# Editing a nanobody against 3-ketosteroid-delta-1-dehydrogenase

The target is 3-ketosteroid-delta-1-dehydrogenase from Bacillales.

Target sequence: MCLSVSEIRRSITGYEEQYDITSTGRIIIKRTNRARHSKGNEYGYKYVHLIKNGERKLYNTFELWHREFGKYYNESQYKGLK

Starting nanobody, numbered sequentially rather than by an antibody scheme: QVQLQESGGGLVQAGGSLRLSCAASGTTVSTSNDGWYRQAPGKEREFVATIFSSGLTRYADSVKGRFTISRDNAKNTVYLQMNSLKPEDTAVYYCAVDVLTDDVRRYWGQGTQVTVSS

Predicted complex (target, then binder):
Amino acid sequence: MCLSVSEIRRSITGYEEQYDITSTGRIIIKRTNRARHSKGNEYGYKYVHLIKNGERKLYNTFELWHREFGKYYNESQYKGLK
Amino acid sequence: QVQLQESGGGLVQAGGSLRLSCAASGTTVSTSNDGWYRQAPGKEREFVATIFSSGLTRYADSVKGRFTISRDNAKNTVYLQMNSLKPEDTAVYYCAVDVLTDDVRRYWGQGTQVTVSS
């Protein structure tokens, strides 16, 4: 029997009202409940712009993932670009 | 304009150590994602190590436990400490800096040769 790993969501620190990140590295827009998508990689972008209060900042997605999940999850669960 | 200047390469016997330096101008390494890559003759350039602006580090499996990436913000310089060197580590080592502005722009150094003799 193969057990599947459930995708877990956490709010991105500093963007708690705007974005979640999943245990596989997807960025979720909270308002629409839609994942950010890049052509050719279903787990999103290597770099992502996050917007809060009209300000736009660029982040490495793996770095965001590591901040939220790295204590509890092995890096092999991250499916995105690094 | 961004310029990266590597130094510290050379010839070393297996088991030895070298420290590579990458001095940056025209950008600030403390606010960029910095990395080392290497290319052996006839092979594709491969990832070695990254230090993110946050201070998080990441390494290729082949160098984990032997290589350490670090940064000196006062000198605007990125380092790669290479210990327990093996002949397989022989390559041209390149510094890369990902500048994070409106988009990502990667800049490369010219490279420094590391040769590990058995």
């Amino acid at each position: 029997m193969c057990l599947s790993v459930s995708e877990i969501r956490r709010s991105i620190t500093g963007y708690e009202e705007q974005y979640d990140i999943t245990s596989t590295g997807r960025i979720i827009i909270k308002r629409t409940n839609r994942a950010r998508h890049s052509k050719g990689n279903e787990y999103g972008y290597k770099y992502v712009h996050l917007i809060k209060n009209g300000e736009r900042k660029l982040y490495n997605t793996f770095e965001l993932w590591h901040r939220e999940f790295g204590k509890y999850y092995n890096e092999s669960q991250y499916k995105g670009l690094k | 304009q961004v310029q990266l200047q590597e130094s510290g390469g050379g010839l070393v016997q297996a088991g030895g150590s070298l420290r590579l330096s990458c001095a940056a101008s025209g950008t600030t390494v403390s606010t960029s994602n910095d990395g080392w890559y290497r290319q052996a003759p006839g092979k594709e350039r491969e990832f070695v190590a990254t230090i993110f602006s946050s201070g998080l580090t990441r390494y290729a499996d082949s160098v984990k436990g032997r290589f350490t990436i670090s940064r000196d913000n006062a000198k605007n310089t990125v380092y790669l400490q290479m210990n327990s060197l093996k002949p397989e580590d022989t390559a041209v080592y390149y510094c890369a800096v990902d500048v994070l502005t409106d988009d990502v722009r990667r800049y490369w150094g010219q490279g420094t040769q590391v040769t590990v003799s058995s």

All structures and binding outcomes here are computed predictions, not measurements.

## S53K, S54I, L56F and R58V

Q: In the binder's CDR2, S53 grazes target E63 and S54 hydrogen-bonds to it. L56 rests against target E63 and H66, and R58 against target F62 and K82. What do S53K, S54I, L56F and R58V do together?

A: They are expected to hurt, so the starting design remains the current lead. The mutant has no reliable pose. Losing the S54 hydroxyl may matter, but no edit is isolated.

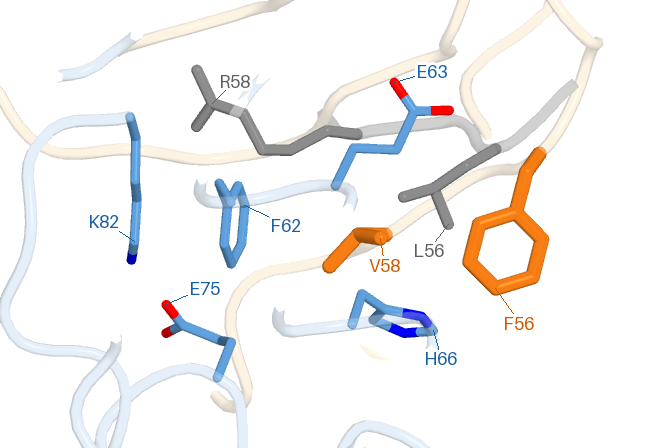
R58V and L56F near target F62, E63, H66 and K82, with old side chains gray, new ones orange and target residues blue. Each close-up shows one of several predicted models, with close polar atoms joined by dashes; the discussion ignores those that don't recur across predictions.

## L100I, D102S and R106Y

Q: In CDR3, L100 touches target Y47 and L58, D102 makes a backbone hydrogen bond to target H49, and R106 lies near the like-charged target K46. How does a mutant with L100I, D102S and R106Y fare?

A: The combination is expected to hurt badly and is dropped. It cannot be placed with confidence, leaving the cause unclear.

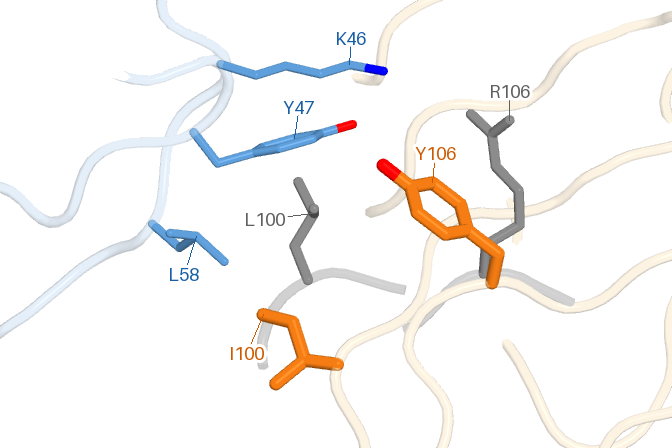
L100I and R106Y overlaid on the earlier pose, with target K46, Y47 and L58.

## S53N

Q: Binder S53 only brushes target E63. What follows from S53N, which swaps a hydroxyl for an amide?

A: Little change is expected, and serine stays. Asparagine makes the same faint contact, suggesting that neither side chain contributes much.

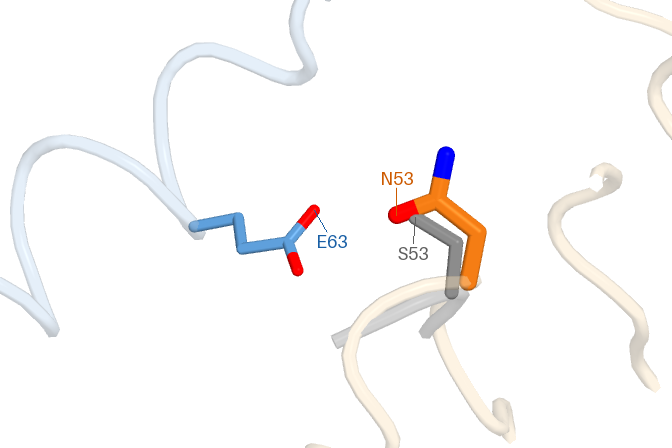
S53N beside target E63.

## N33T, D34N and L56P

Q: In CDR1, N33 grazes target Y47, N60 and E63, while D34 has no steady partner. In CDR2, L56 touches target E63 and H66. What about N33T, D34N and L56P?

A: These edits are expected to help greatly, and the mutant becomes the current lead. T33 and N34 stay peripheral, and P56 keeps only target H66. The pose shifts: framework Y37 now hydrogen-bonds to the backbone of target K82, and framework F47 meets target F62 and K82. Binder F52 leaves target N60, and binder R58 leaves target K82. New framework contacts and less charge repulsion may explain the gain, though no single edit can be credited.

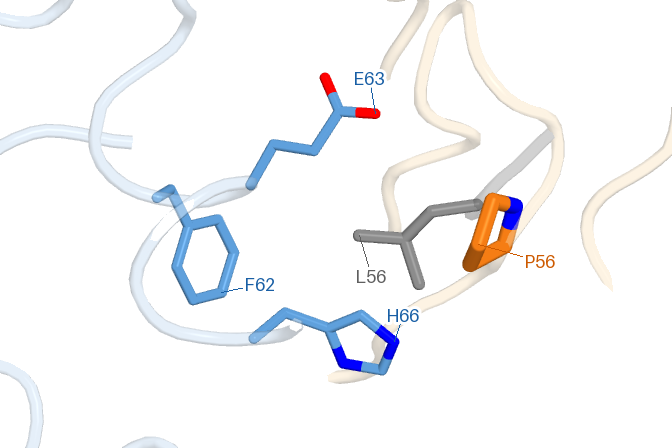
L56P with target F62, E63 and H66.

## R58Y

Q: Binder R58 now lies along target F62, W65, H66 and G70, hydrogen-bonding to the target backbone at G70 and Y73. What does R58Y do?

A: Tyrosine is expected to hurt severely and is not kept. No dependable pose emerges, perhaps because a broad, rigid ring cannot follow the path of a flexible arginine.

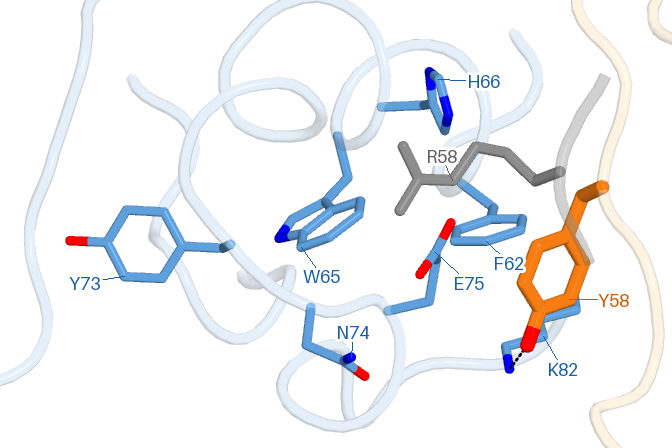
R58Y among target F62, W65, H66 and Y73.

## R58V

Q: What if the same arginine, with its packing and its bonds to the target backbone, undergoes R58V?

A: Valine is expected to help and joins the current lead. It sits against target F62, H66 and E75, while binder P56 loses target H66. A compact hydrophobic group apparently suits this patch well enough to make arginine's hydrogen bonds dispensable.

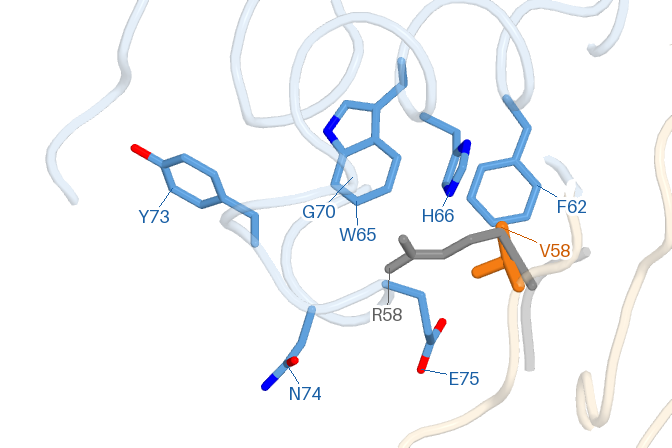
R58V among target F62, W65, H66 and E75.

## F52K

Q: In CDR2, F52 presses against target F62, E63 and H66. How does F52K, with its positive charge, fare?

A: It is expected to hurt a great deal, so phenylalanine stays. The mutant's placement is uncertain. Any attraction to target E63 probably fails to repay the lost aromatic packing.

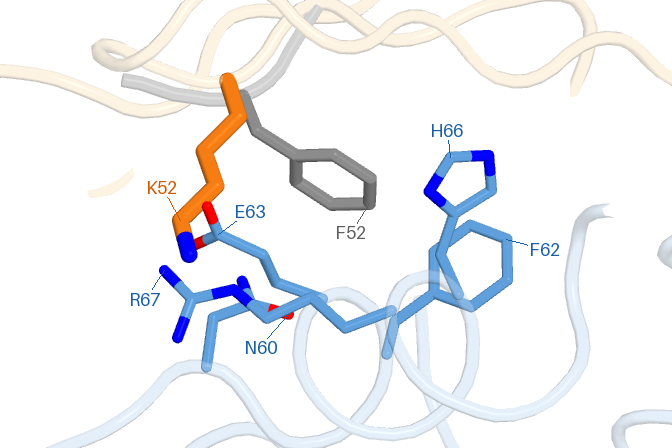
F52K overlaid on the earlier pose, with target F62, E63 and H66.

## V29I, V58R and V104P

Q: V29 in CDR1 has no steady contact, V58 touches target F62, H66 and E75, and V104 in CDR3 touches target Y47. What comes of V29I, V58R and V104P?

A: The set is expected to hurt sharply and is discarded. I29 still has no partner, R58 regains its bonds to the target backbone, and P104 adds target L58. Binder P56 recovers target H66, and binder D98 hydrogen-bonds to target N60. These added contacts do not explain the result, although undoing the favorable R58V plausibly contributes.

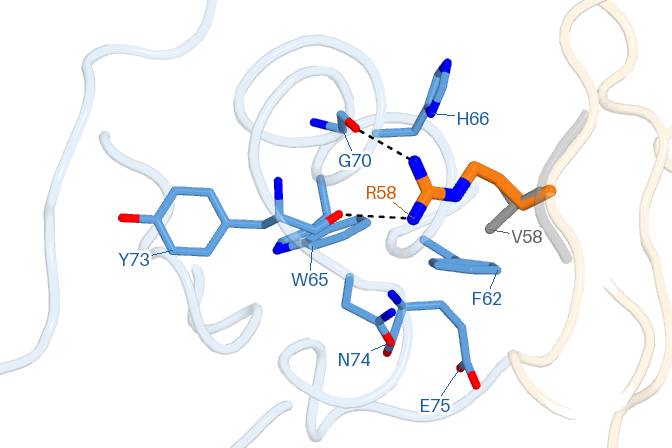
V58R with target F62, W65, H66, G70 and Y73.

## S54D

Q: Binder S54 hydrogen-bonds to target E63. What is the effect of S54D?

A: Aspartate is expected to hurt heavily, and serine is retained. There is no trustworthy pose. The likely problem is that a hydrogen-bond donor becomes a negative charge facing another carboxylate.

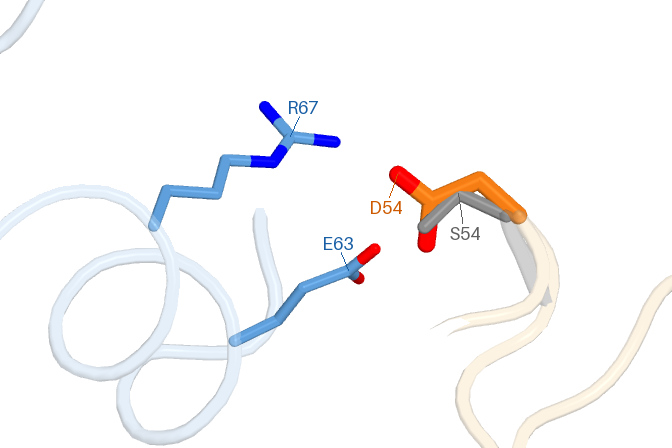
S54D overlaid on the earlier pose, with target E63 and R67.

## F52M

Q: The ring of binder F52 contacts target F62, E63 and H66. What happens with F52M, which keeps the position hydrophobic?

A: The edit is expected to hurt badly and is rejected, with no clear pose found. Taken with F52K, this suggests that the site needs a flat aromatic shape as well as hydrophobicity.

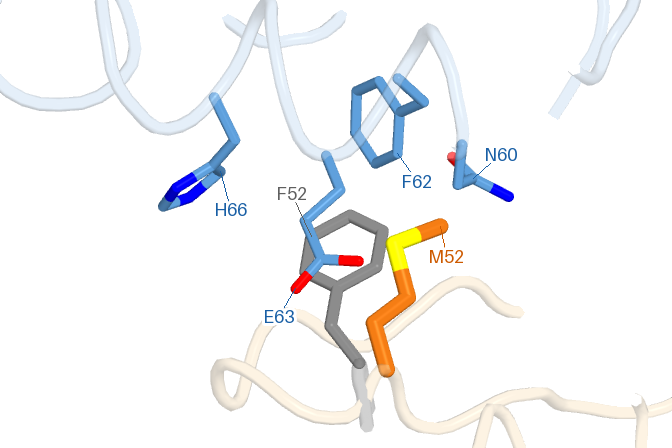
F52M with target N60, F62, E63 and H66.

## S54K, T57F and V104R

Q: On the binder, S54 bonds to target E63, T57 skims target H66, and V104 rests on target Y47. How do S54K, T57F and V104R fare?

A: Together they are expected to hurt greatly, and none is kept. The binding arrangement is unresolved. All three side chains grow, so crowding is one possible cause.

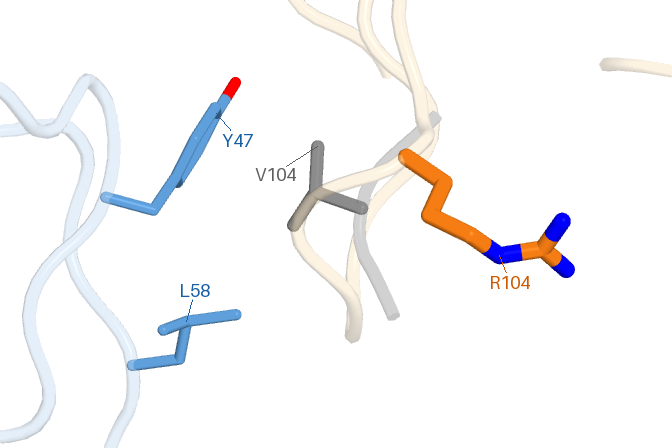
V104R overlaid on the earlier pose, with target Y47 and L58.

## S53Y, S54D and D98L

Q: Binder S53 grazes target E63, and S54 bonds to it. In CDR3, D98 both hydrogen-bonds to and lies against target Y47. What do S53Y, S54D and D98L do?

A: They are expected to hurt severely, leaving the current lead unchanged. No reliable pose results. S54D alone is already very damaging, so this says little about the other two edits.

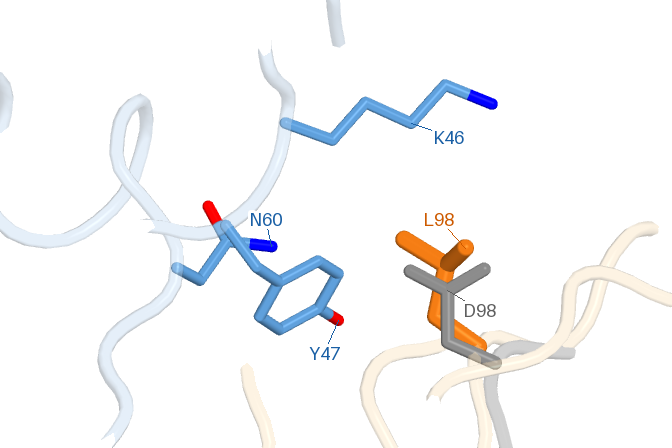
D98L overlaid on the earlier pose, with target K46, Y47 and N60.

## T33N, L100F and V104P

Q: Binder T33 brushes target Y47 and N60, while binder L100 and V104 both lean on that tyrosine. What about T33N, L100F and V104P?

A: This trio is expected to hurt strongly and is set aside. Its pose is uncertain. V104P now appears in two poor mutants, hinting that proline strains CDR3, but neither isolates it.

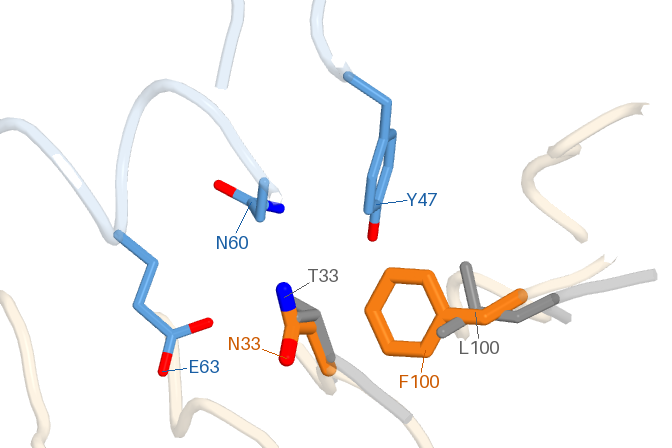
L100F and T33N overlaid on the earlier pose, with target Y47, N60 and E63.

## D98L

Q: Binder D98 meets target Y47 through packing and a hydrogen bond. What does D98L do alone?

A: Leucine is expected to hurt a great deal, so aspartate stays. The mutant cannot be positioned reliably. Leucine is roughly similar in shape but has no side-chain acceptor, which suggests that the polar contact matters.

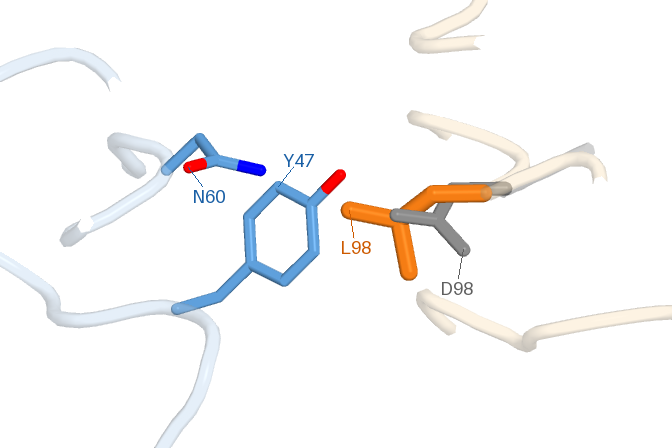
D98L overlaid on the earlier pose, with target Y47 and N60.

## T33A, T57S, V58L and Y59F

Q: Binder T33 lightly touches target Y47 and N60, T57 grazes target H66, and Y59 grazes target E75. Binder V58 sits against target F62, H66 and E75. What follows from T33A, T57S, V58L and Y59F?

A: Although conservative, these edits are expected to hurt badly and are dropped. No convincing pose appears. Leucine may fit position 58 less well than valine, but any of the four could be responsible.

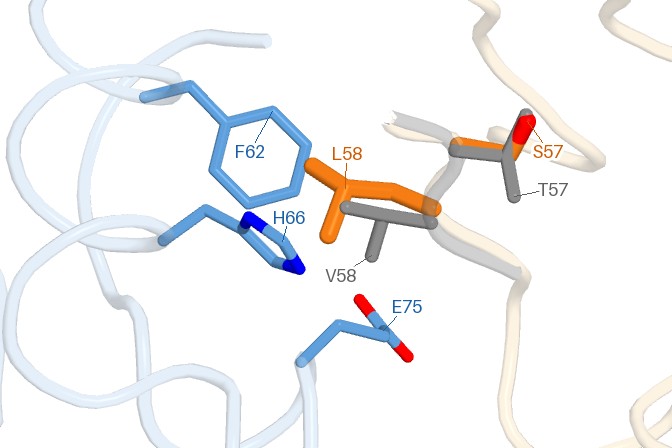
V58L and T57S overlaid on the earlier pose, with target F62, H66 and E75.

## V29I, Y59I, L100V and D103N

Q: Binder V29 and D103 lack steady contacts, Y59 skims target E75, and L100 rests on target Y47. How do V29I, Y59I, L100V and D103N fare?

A: They are expected to help, and all four enter the current lead. I29 and N103 have no steady partners, I59 still skims target E75, and V100 only brushes target L58. Framework D61 gains packing and a backbone hydrogen bond with target E75. The benefit may therefore be indirect, and it cannot be assigned to one edit.

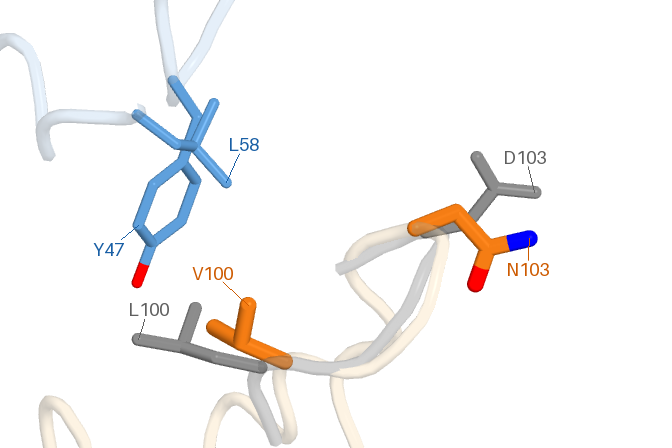
L100V and D103N with target Y47 and L58.

## T50R

Q: In CDR2, T50 lies against target F62. What does T50R do?

A: Arginine is expected to hurt greatly, so threonine remains. R50 hydrogen-bonds to the backbone of target K82 but sits near the positive target K46. The pose shifts: binder Y37 loses its bond to target K82, and binder F47 leaves target F62 and E75. Binder F52, P56 and V58 pick up target N60, H66 and K82, respectively, which apparently cannot offset the repulsion and the lost framework contacts.

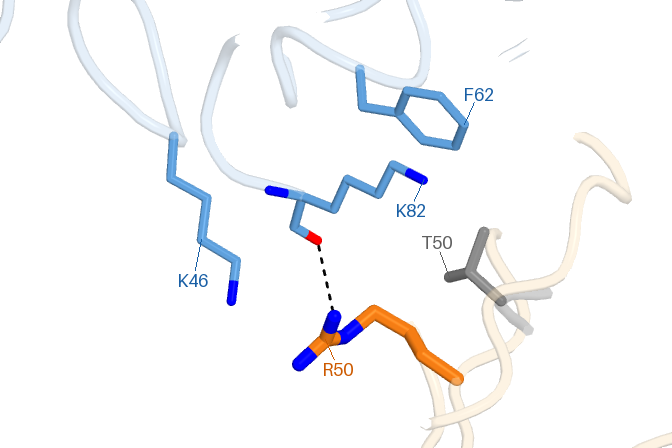
T50R with target K46, F62 and K82.

## What this target wants from a binder

The best design carries V29I, N33T, D34N, L56P, R58V, Y59I, L100V and D103N. Together they are expected to help greatly relative to the start, and the interface is predicted with confidence.

Final sequence: QVQLQESGGGLVQAGGSLRLSCAASGTTISTSTNGWYRQAPGKEREFVATIFSSGPTVIADSVKGRFTISRDNAKNTVYLQMNSLKPEDTAVYYCAVDVVTDNVRRYWGQGTQVTVSS

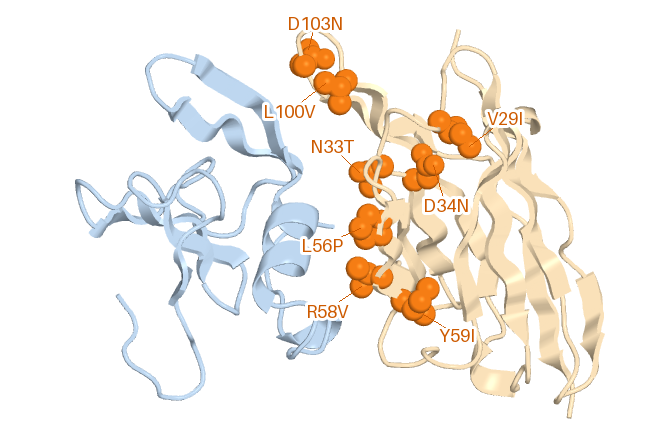
The whole final complex, with the target pale blue, the binder pale orange and side chains that differ from the start as orange spheres.

The predictions favor a close fit around target F62, E63 and H66. On the binder, that means an aromatic F52, a compact T50 and V58, and a small, neutral hydrogen-bond donor in S54. At target Y47, they favor the hydrogen-bonding D98, with V104 packed alongside.

The framework also carries the modelled interface. Binder Y37 bonds to the backbone of target K82, F47 covers target F62, E75 and K82, and D61 engages target N74, E75 and S76. In CDR3, R106 also bonds to the backbone of target K82. Binder D61 and R106 both sit near like charges, so such pairings can apparently be tolerated.

On the binder, the predictions disfavor losing the ring at 52, an acid at 54, leucine at 98, tyrosine at 58 and arginine at 50. Extra contacts alone do not make a better design, and edits are best judged by how the whole nanobody settles onto the target.